Mutational analysis of a minibinder designed against CymR

The target was CymR, a bacterial helix-turn-helix transcriptional regulator. The site comprised a helical segment near its N terminus, a short loop farther along the chain and the helix following that loop. All structures and binding outcomes described here were computed, and none was measured.

Target sequence: MKLSTRGEYGLRAMFDLAQHYGEGPIPIKSVAERQDISEHYLEQLIAVLRKAGLVKSIRGAQGGYVLSREPEEITVGDIIRVLEGPIAPVECLNTAEGESCERAETCVTRGIWEKVRDSISDVLDSFTLADMVAKANQMRQDSKYYMYYI

Starting 71-residue binder: SSLFNRYIDRVFEEATDPDGFERIAAEALREYERAPGVTPSQVQEARDILEDLAELFRARYLEAVAAARNQ

Below, CymR residues are marked "target", and all others belong to the binder. In binder helix 1, N5 hydrogen-bonded to target D36 and S38, D9 to target S38 and H40, and E13 to target H40, while I8 rested on target S38 and F12 on target H40. In helix 3, D52 and E55 formed salt bridges with target R6, and I49, L53 and L56 together covered target T5, Y9, H40, Y41 and Q44. Each candidate was made from and compared with the reference, the best design at that point.

The first candidate combined N5→Y, D9→H and F12→Q, which produced weaker predicted binding. No reliable pose was obtained, so its contacts were unknown. The mutations replaced small side chains that had hydrogen-bonded to the target loop, along with the ring against target H40, and any of these losses could have mattered.

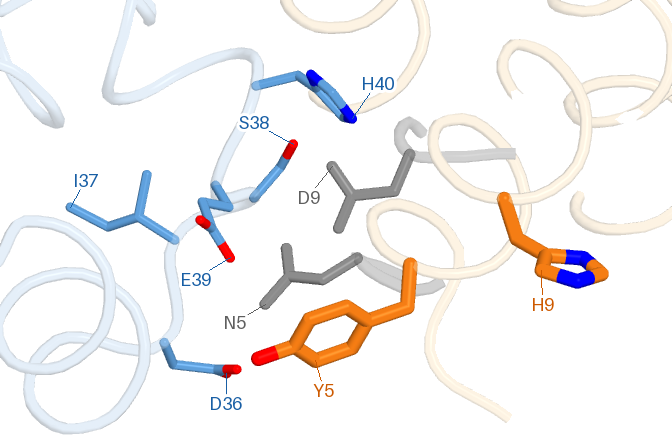
N5→Y and D9→H are overlaid on the reference pose near target D36, S38 and H40, with old side chains in gray, new ones in orange and target residues in blue. In every panel, a dashed line is a polar contact in that particular model; the description keeps to bonds found in a majority of the models.

When F4→I and I8→L were applied, binding was expected to weaken sharply. F4 had only grazed target Y9, and I8 had lain against target S38. Both positions stayed hydrophobic, yet the binder could not be placed with confidence. These modest contacts did not explain so large an effect.

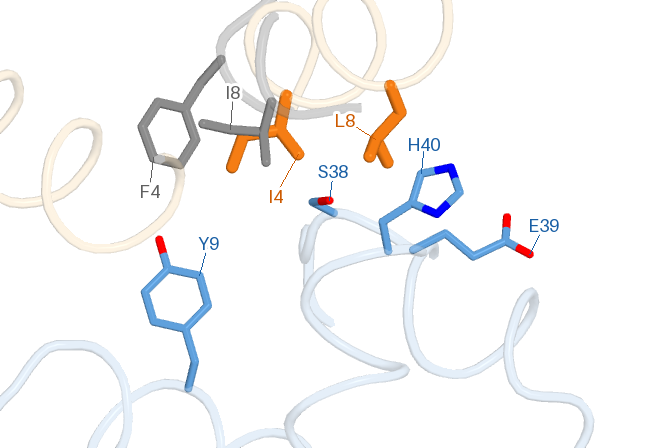
I8→L and F4→I are overlaid on the reference pose near target Y9 and S38.

In the I8→Q, F12→N, D52→Y mutant, predicted binding was greatly diminished, and the pose was uncertain. Polar amides replaced the hydrophobic groups against target S38 and H40. D52 had paired with target R6 and hydrogen-bonded to target Y41, and a neutral tyrosine could not supply that salt bridge.

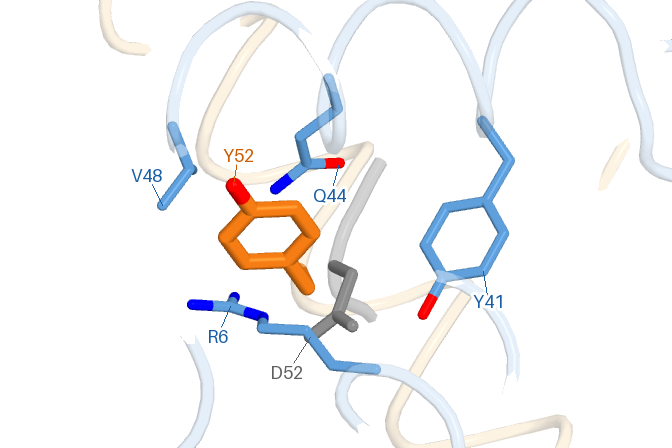
D52→Y is overlaid on the reference pose beside target R6 and Y41.

The predicted affinity conferred by N5→H and F12→S trailed far behind that of the reference. No dependable complex emerged. Histidine may have missed the hydrogen bonds that asparagine made to the target loop, and serine offered little surface to replace a phenyl ring against target H40.

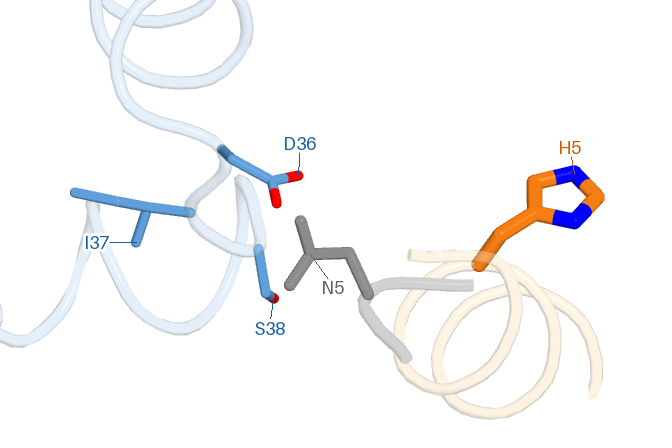
N5→H is overlaid on the reference pose beside target D36, I37 and S38.

Together, I8→L, I49→E and E55→H produced much weaker computed binding, with no trustworthy pose. Besides altering the side chain against target S38, they put a charge where I49 had nestled among target T5, Y9 and Y41, and removed an acidic partner of target R6. Burying an unpaired carboxylate is generally costly and may have contributed.

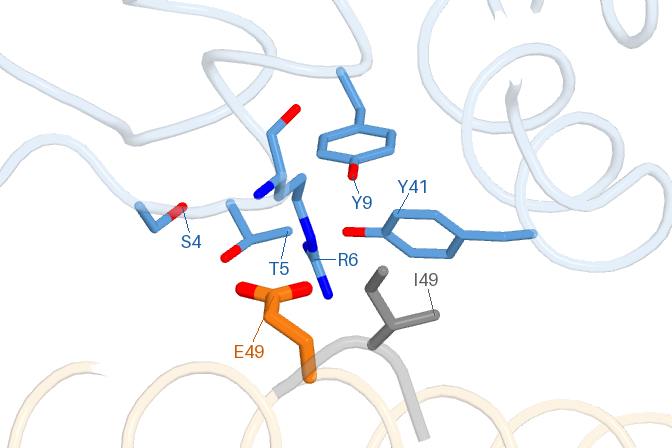
I49→E is overlaid on the reference pose among target T5, Y9 and Y41.

With R47→E and L53→M applied, binding was expected to strengthen greatly. Position 47 made no lasting target contact in either form. M53 kept the leucine's packing against target H40 and Y41 and also reached target Q44, to which its backbone hydrogen-bonded. Elsewhere, E63 gained a salt bridge with target K51, and I49 lost contact with target T5. The flexible, unbranched methionine may have let helix 3 settle differently, although an indirect effect of the charge reversal was also possible. Both mutations were carried forward into a new reference.

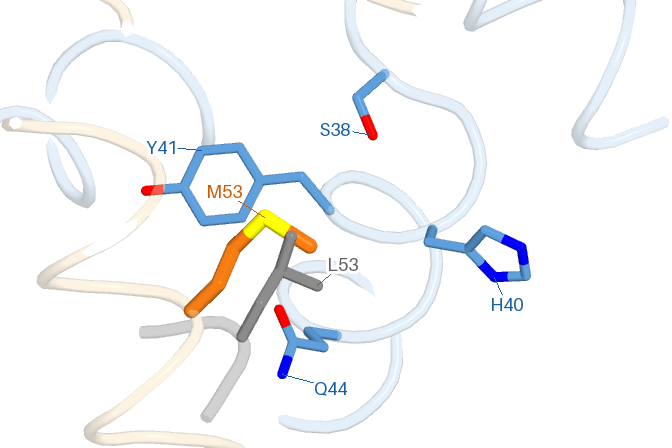
L53→M is shown with target H40, Y41 and Q44.

The D48→T, M53→Y, L56→Y mutant showed greatly diminished binding in the prediction. T48 lay more closely against target T5 than the aspartate had, but the tyrosines retained only target Q44, with position 53 losing target H40 and Y41 and position 56 losing target R6. D9 and E13 also lost their hydrogen bonds to target H40, suggesting that bulky rings on helix 3 had disturbed the seating of helix 1.

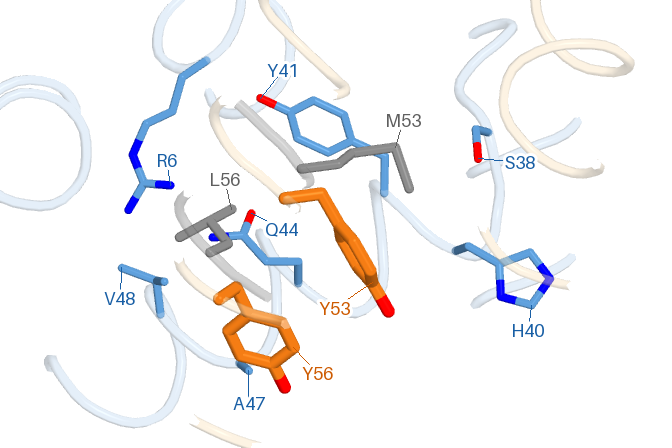
M53→Y and L56→Y are shown with target R6, H40, Y41 and Q44.

The modelled affinity conferred by F12→Y, E13→H and M53→R fell far below that of the reference, and the binder's placement was unresolved. All three original residues had touched target H40, with E13 hydrogen-bonding to it. An added hydroxyl and a long cationic side chain may have crowded that histidine just as its acidic partner was removed.

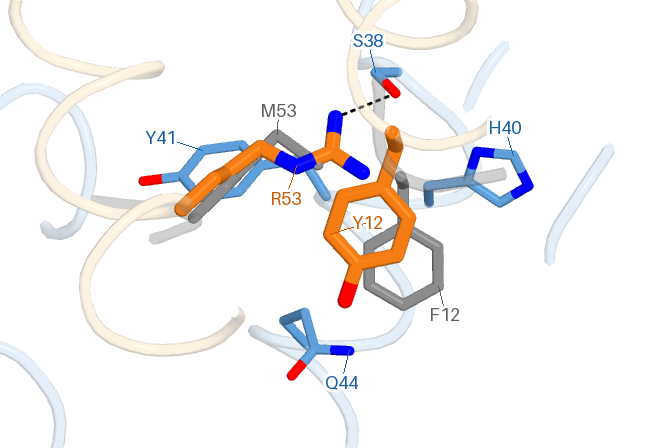
M53→R and F12→Y are shown with target H40, Y41 and Q44.

The combination of E33→S, M53→G and F57→Y produced tighter predicted binding. Position 33, in helix 2, had no steady target contact before or after, and position 57 only brushed target Q44 in both forms. G53 gave up the methionine's contacts and scarcely reached target Y41, while F12 gained packing against target Y41 and N5 against target I37. The methionine side chain was therefore dispensable, and its removal may have made room for helix 1, although no mutation was tested alone. This candidate became the reference.

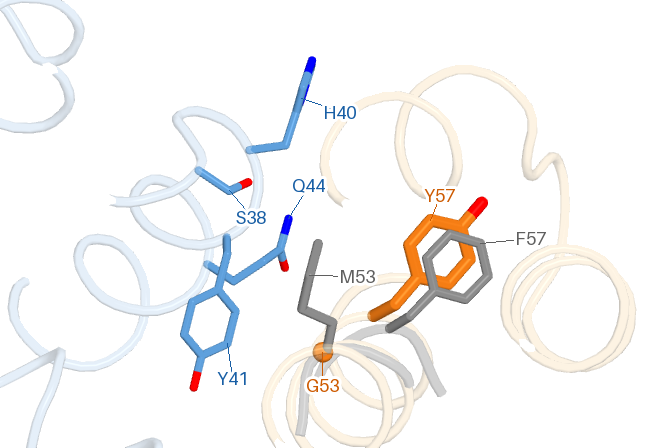
M53→G and F57→Y are shown with target H40, Y41 and Q44.

When D48→A and L56→K were introduced, binding was expected to weaken greatly, and no reliable pose was found. D48 had rested against target T5, and L56 against target R6 and Q44. Placing a lysine near the target arginine while removing an acid from the same helix plausibly made the electrostatics less favorable.

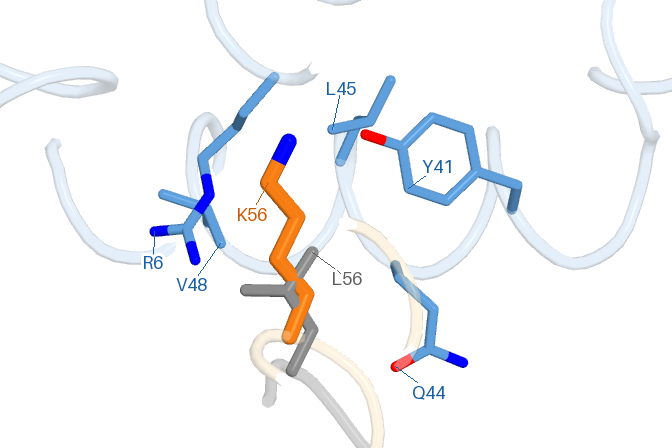
L56→K is overlaid on the reference pose near target R6 and Q44.

For the I49→W, D52→W, E63→Y mutant, computed binding was severely diminished. The new contacts could not be assigned, but aromatic residues could not reproduce the salt bridges of D52 with target R6 or of E63 with target K51. Tryptophan may also have been too large for the space I49 occupied beside target Y9 and Y41.

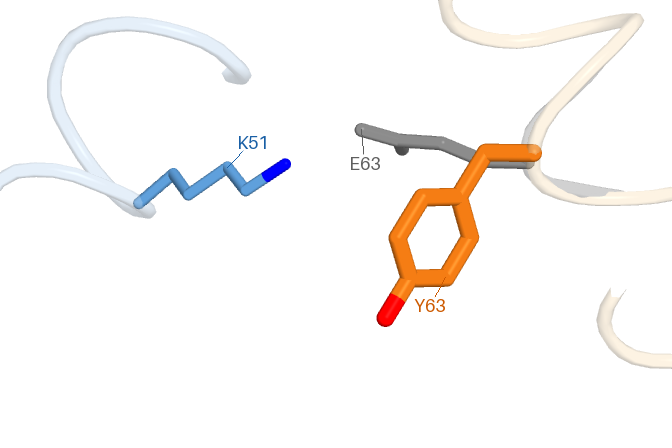
E63→Y is overlaid on the reference pose beside target K51.

With F12→M, E45→F and E55→A, predicted affinity trailed that of the reference by a wide margin, and the complex was poorly defined. The candidate lacked the ring that had lain against target H40, Y41 and Q44, the glutamate hydrogen-bonded to target Y9, and an acid paired with target R6. Their separate contributions could not be determined.

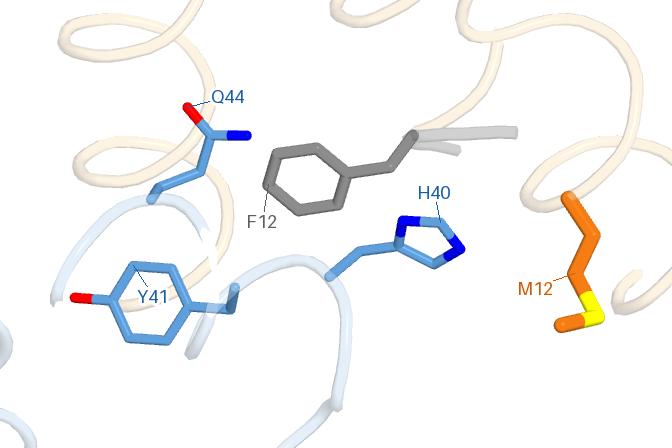
F12→M is overlaid on the reference pose among target H40, Y41 and Q44.

Pairing N5→Q with E13→Y produced much weaker modelled binding. Q5 kept the hydrogen bond to target D36 and the packing against target I37 and S38, but lost the bond to the backbone of target S38. Y13 no longer engaged target H40 or held any other steady target contact. These polar contacts appeared to depend on side-chain length and geometry as well as on the ability to hydrogen-bond.

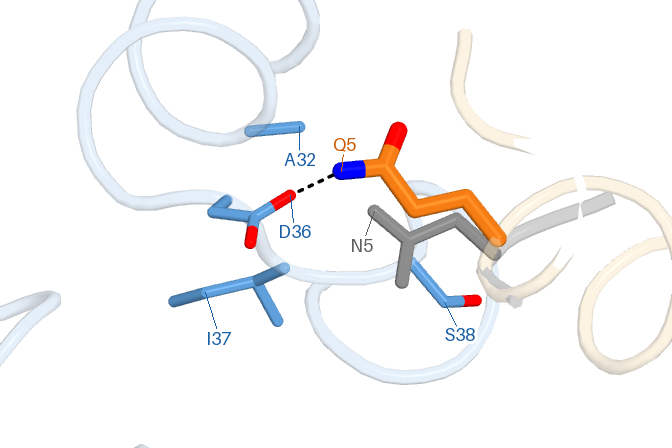
N5→Q is shown with target D36, I37 and S38.

Once E13→H, E55→S and L56→Y were applied, association with the target was expected to weaken markedly. H13 and S55 lost their links to target H40 and R6, respectively, and Y56 traded target R6 for target A47 while staying on target Q44. D52 gained hydrogen bonds to target Q44 and E45 packed against target Y9, but F12 left target Q44 and E63 parted from target K51. The new contacts apparently did not make up for the lost charge pairs and packing.

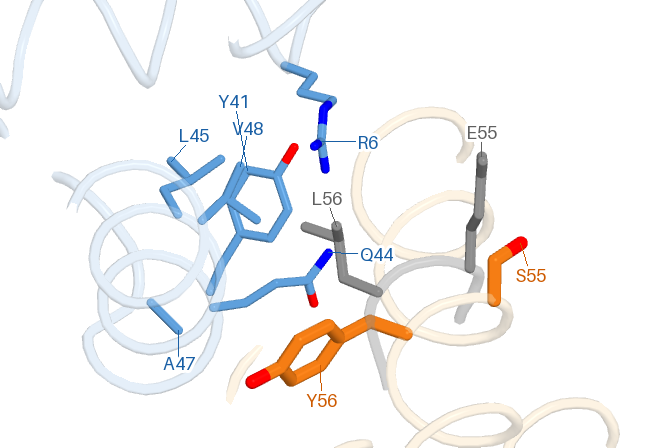
L56→Y and E55→S are shown with target R6, Q44 and A47.

In the N5→Y, I8→Y, E63→Y mutant, predicted binding was greatly reduced. Y5 lay along the target loop and bonded to the backbone of target D36, but no longer to that of target S38. Y8 extended beyond target S38 to target H40 and Y41 and hydrogen-bonded to target Q44. However, Y63 lost target K51, and D9 lost its packing against target S38 and its bonds to the backbone of target E39 and H40. Broader aromatic contact seemed a poor exchange for these specific polar interactions.

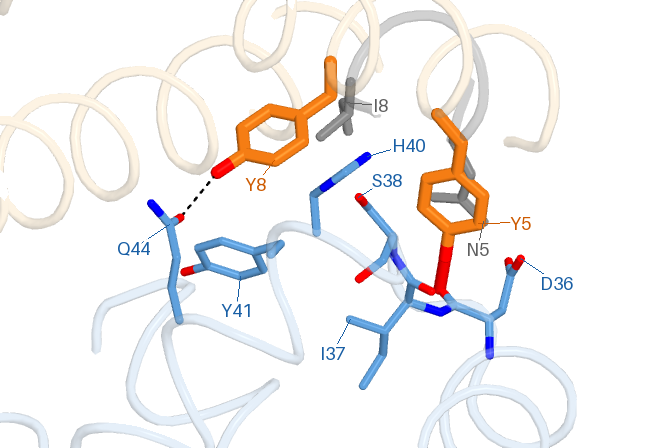
N5→Y and I8→Y are shown with target D36, S38, H40, Y41 and Q44.

The computed affinity conferred by F12→Q and I49→M lay far below that of the reference, with no convincing pose. F12 and I49 had both packed against target Y41, from different helices. More flexible replacements, one of them polar, may have failed to maintain that hydrophobic cluster.

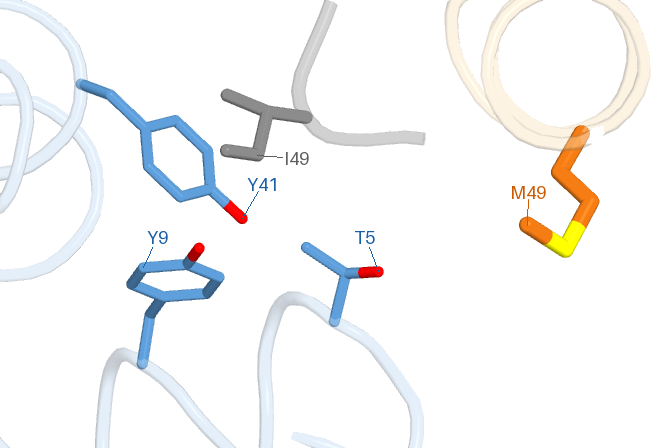
I49→M is overlaid on the reference pose among target T5, Y9 and Y41.

Combining F4→D, N5→H and R60→V produced far weaker predicted binding and left the binder's position in doubt. A charge replaced the ring that had skirted target Y9, and the asparagine bonded to the target loop was again removed. R60 had hydrogen-bonded to target Q44 and lain against target A47, whereas a valine side chain cannot hydrogen-bond.

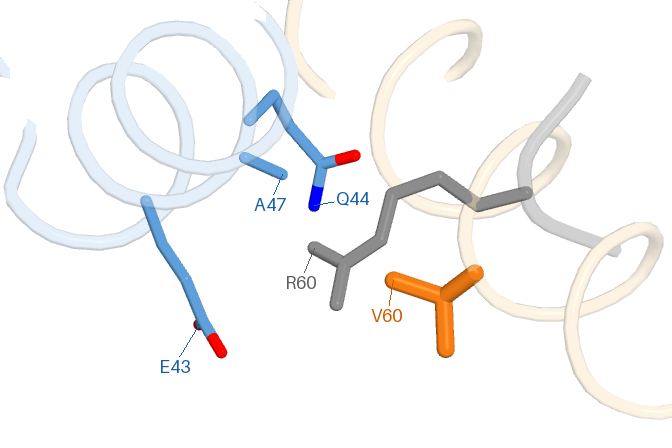
R60→V is overlaid on the reference pose near target E43, Q44 and A47.

When I49→V and R60→S were applied, binding was expected to persist about unchanged. V49 lost target T5 but kept target Y9 and Y41, and S60 lost target A47 but still hydrogen-bonded to target Q44. Each smaller residue seemed to preserve the main role of its predecessor. The reference was retained.

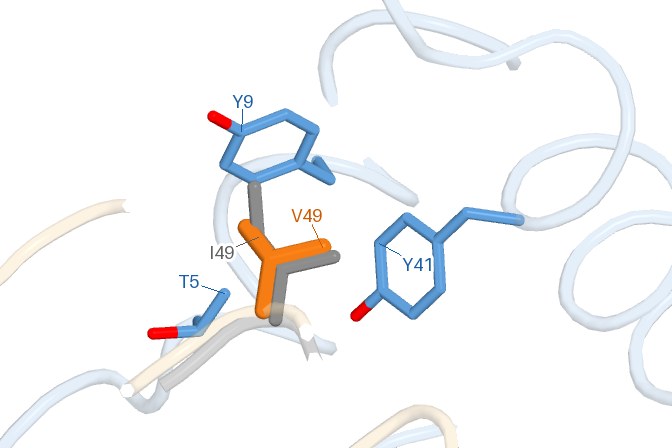
I49→V is shown with target T5, Y9 and Y41.

The best design overall carried E33→S, R47→E, L53→G and F57→Y relative to the start. Its interface was modelled with confidence, and its predicted binding was far stronger than that of the starting binder.

Final sequence: SSLFNRYIDRVFEEATDPDGFERIAAEALREYSRAPGVTPSQVQEAEDILEDGAELYRARYLEAVAAARNQ

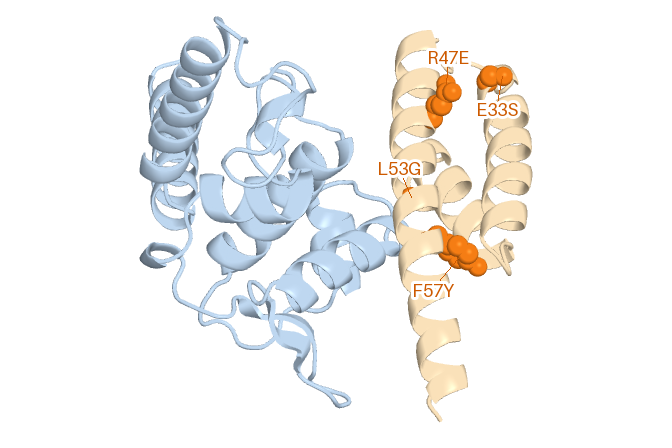
The final complex is shown with the target in pale blue, the binder in pale orange and the side chains that differ from the start as orange spheres.

Because every candidate carried several mutations, the preferences at single positions remained inferences. On helix 1, the predictions favored short hydrogen-bonding residues, N5 and D9, along the target loop, with I8 against target S38 and an acidic E13 beside target H40. They also favored phenylalanine at position 12 against target H40, Y41 and Q44, as every candidate that replaced it ranked lower.

On helix 3, the predictions favored isoleucine or valine at position 49 against target Y9 and Y41, acids at 52 and 55 for target R6, leucine at 56, and an acid at 63 for target K51. E45 supplied a hydrogen bond to target Y9, and either arginine or serine at 60 supplied one to target Q44. Position 53 fared best as glycine, in the company of S33, E47 and Y57. The predictions disfavored combinations that put tyrosine or arginine at 53, added large rings to the contact face, placed positive charge near target R6, or removed the acids facing target R6, H40 and K51.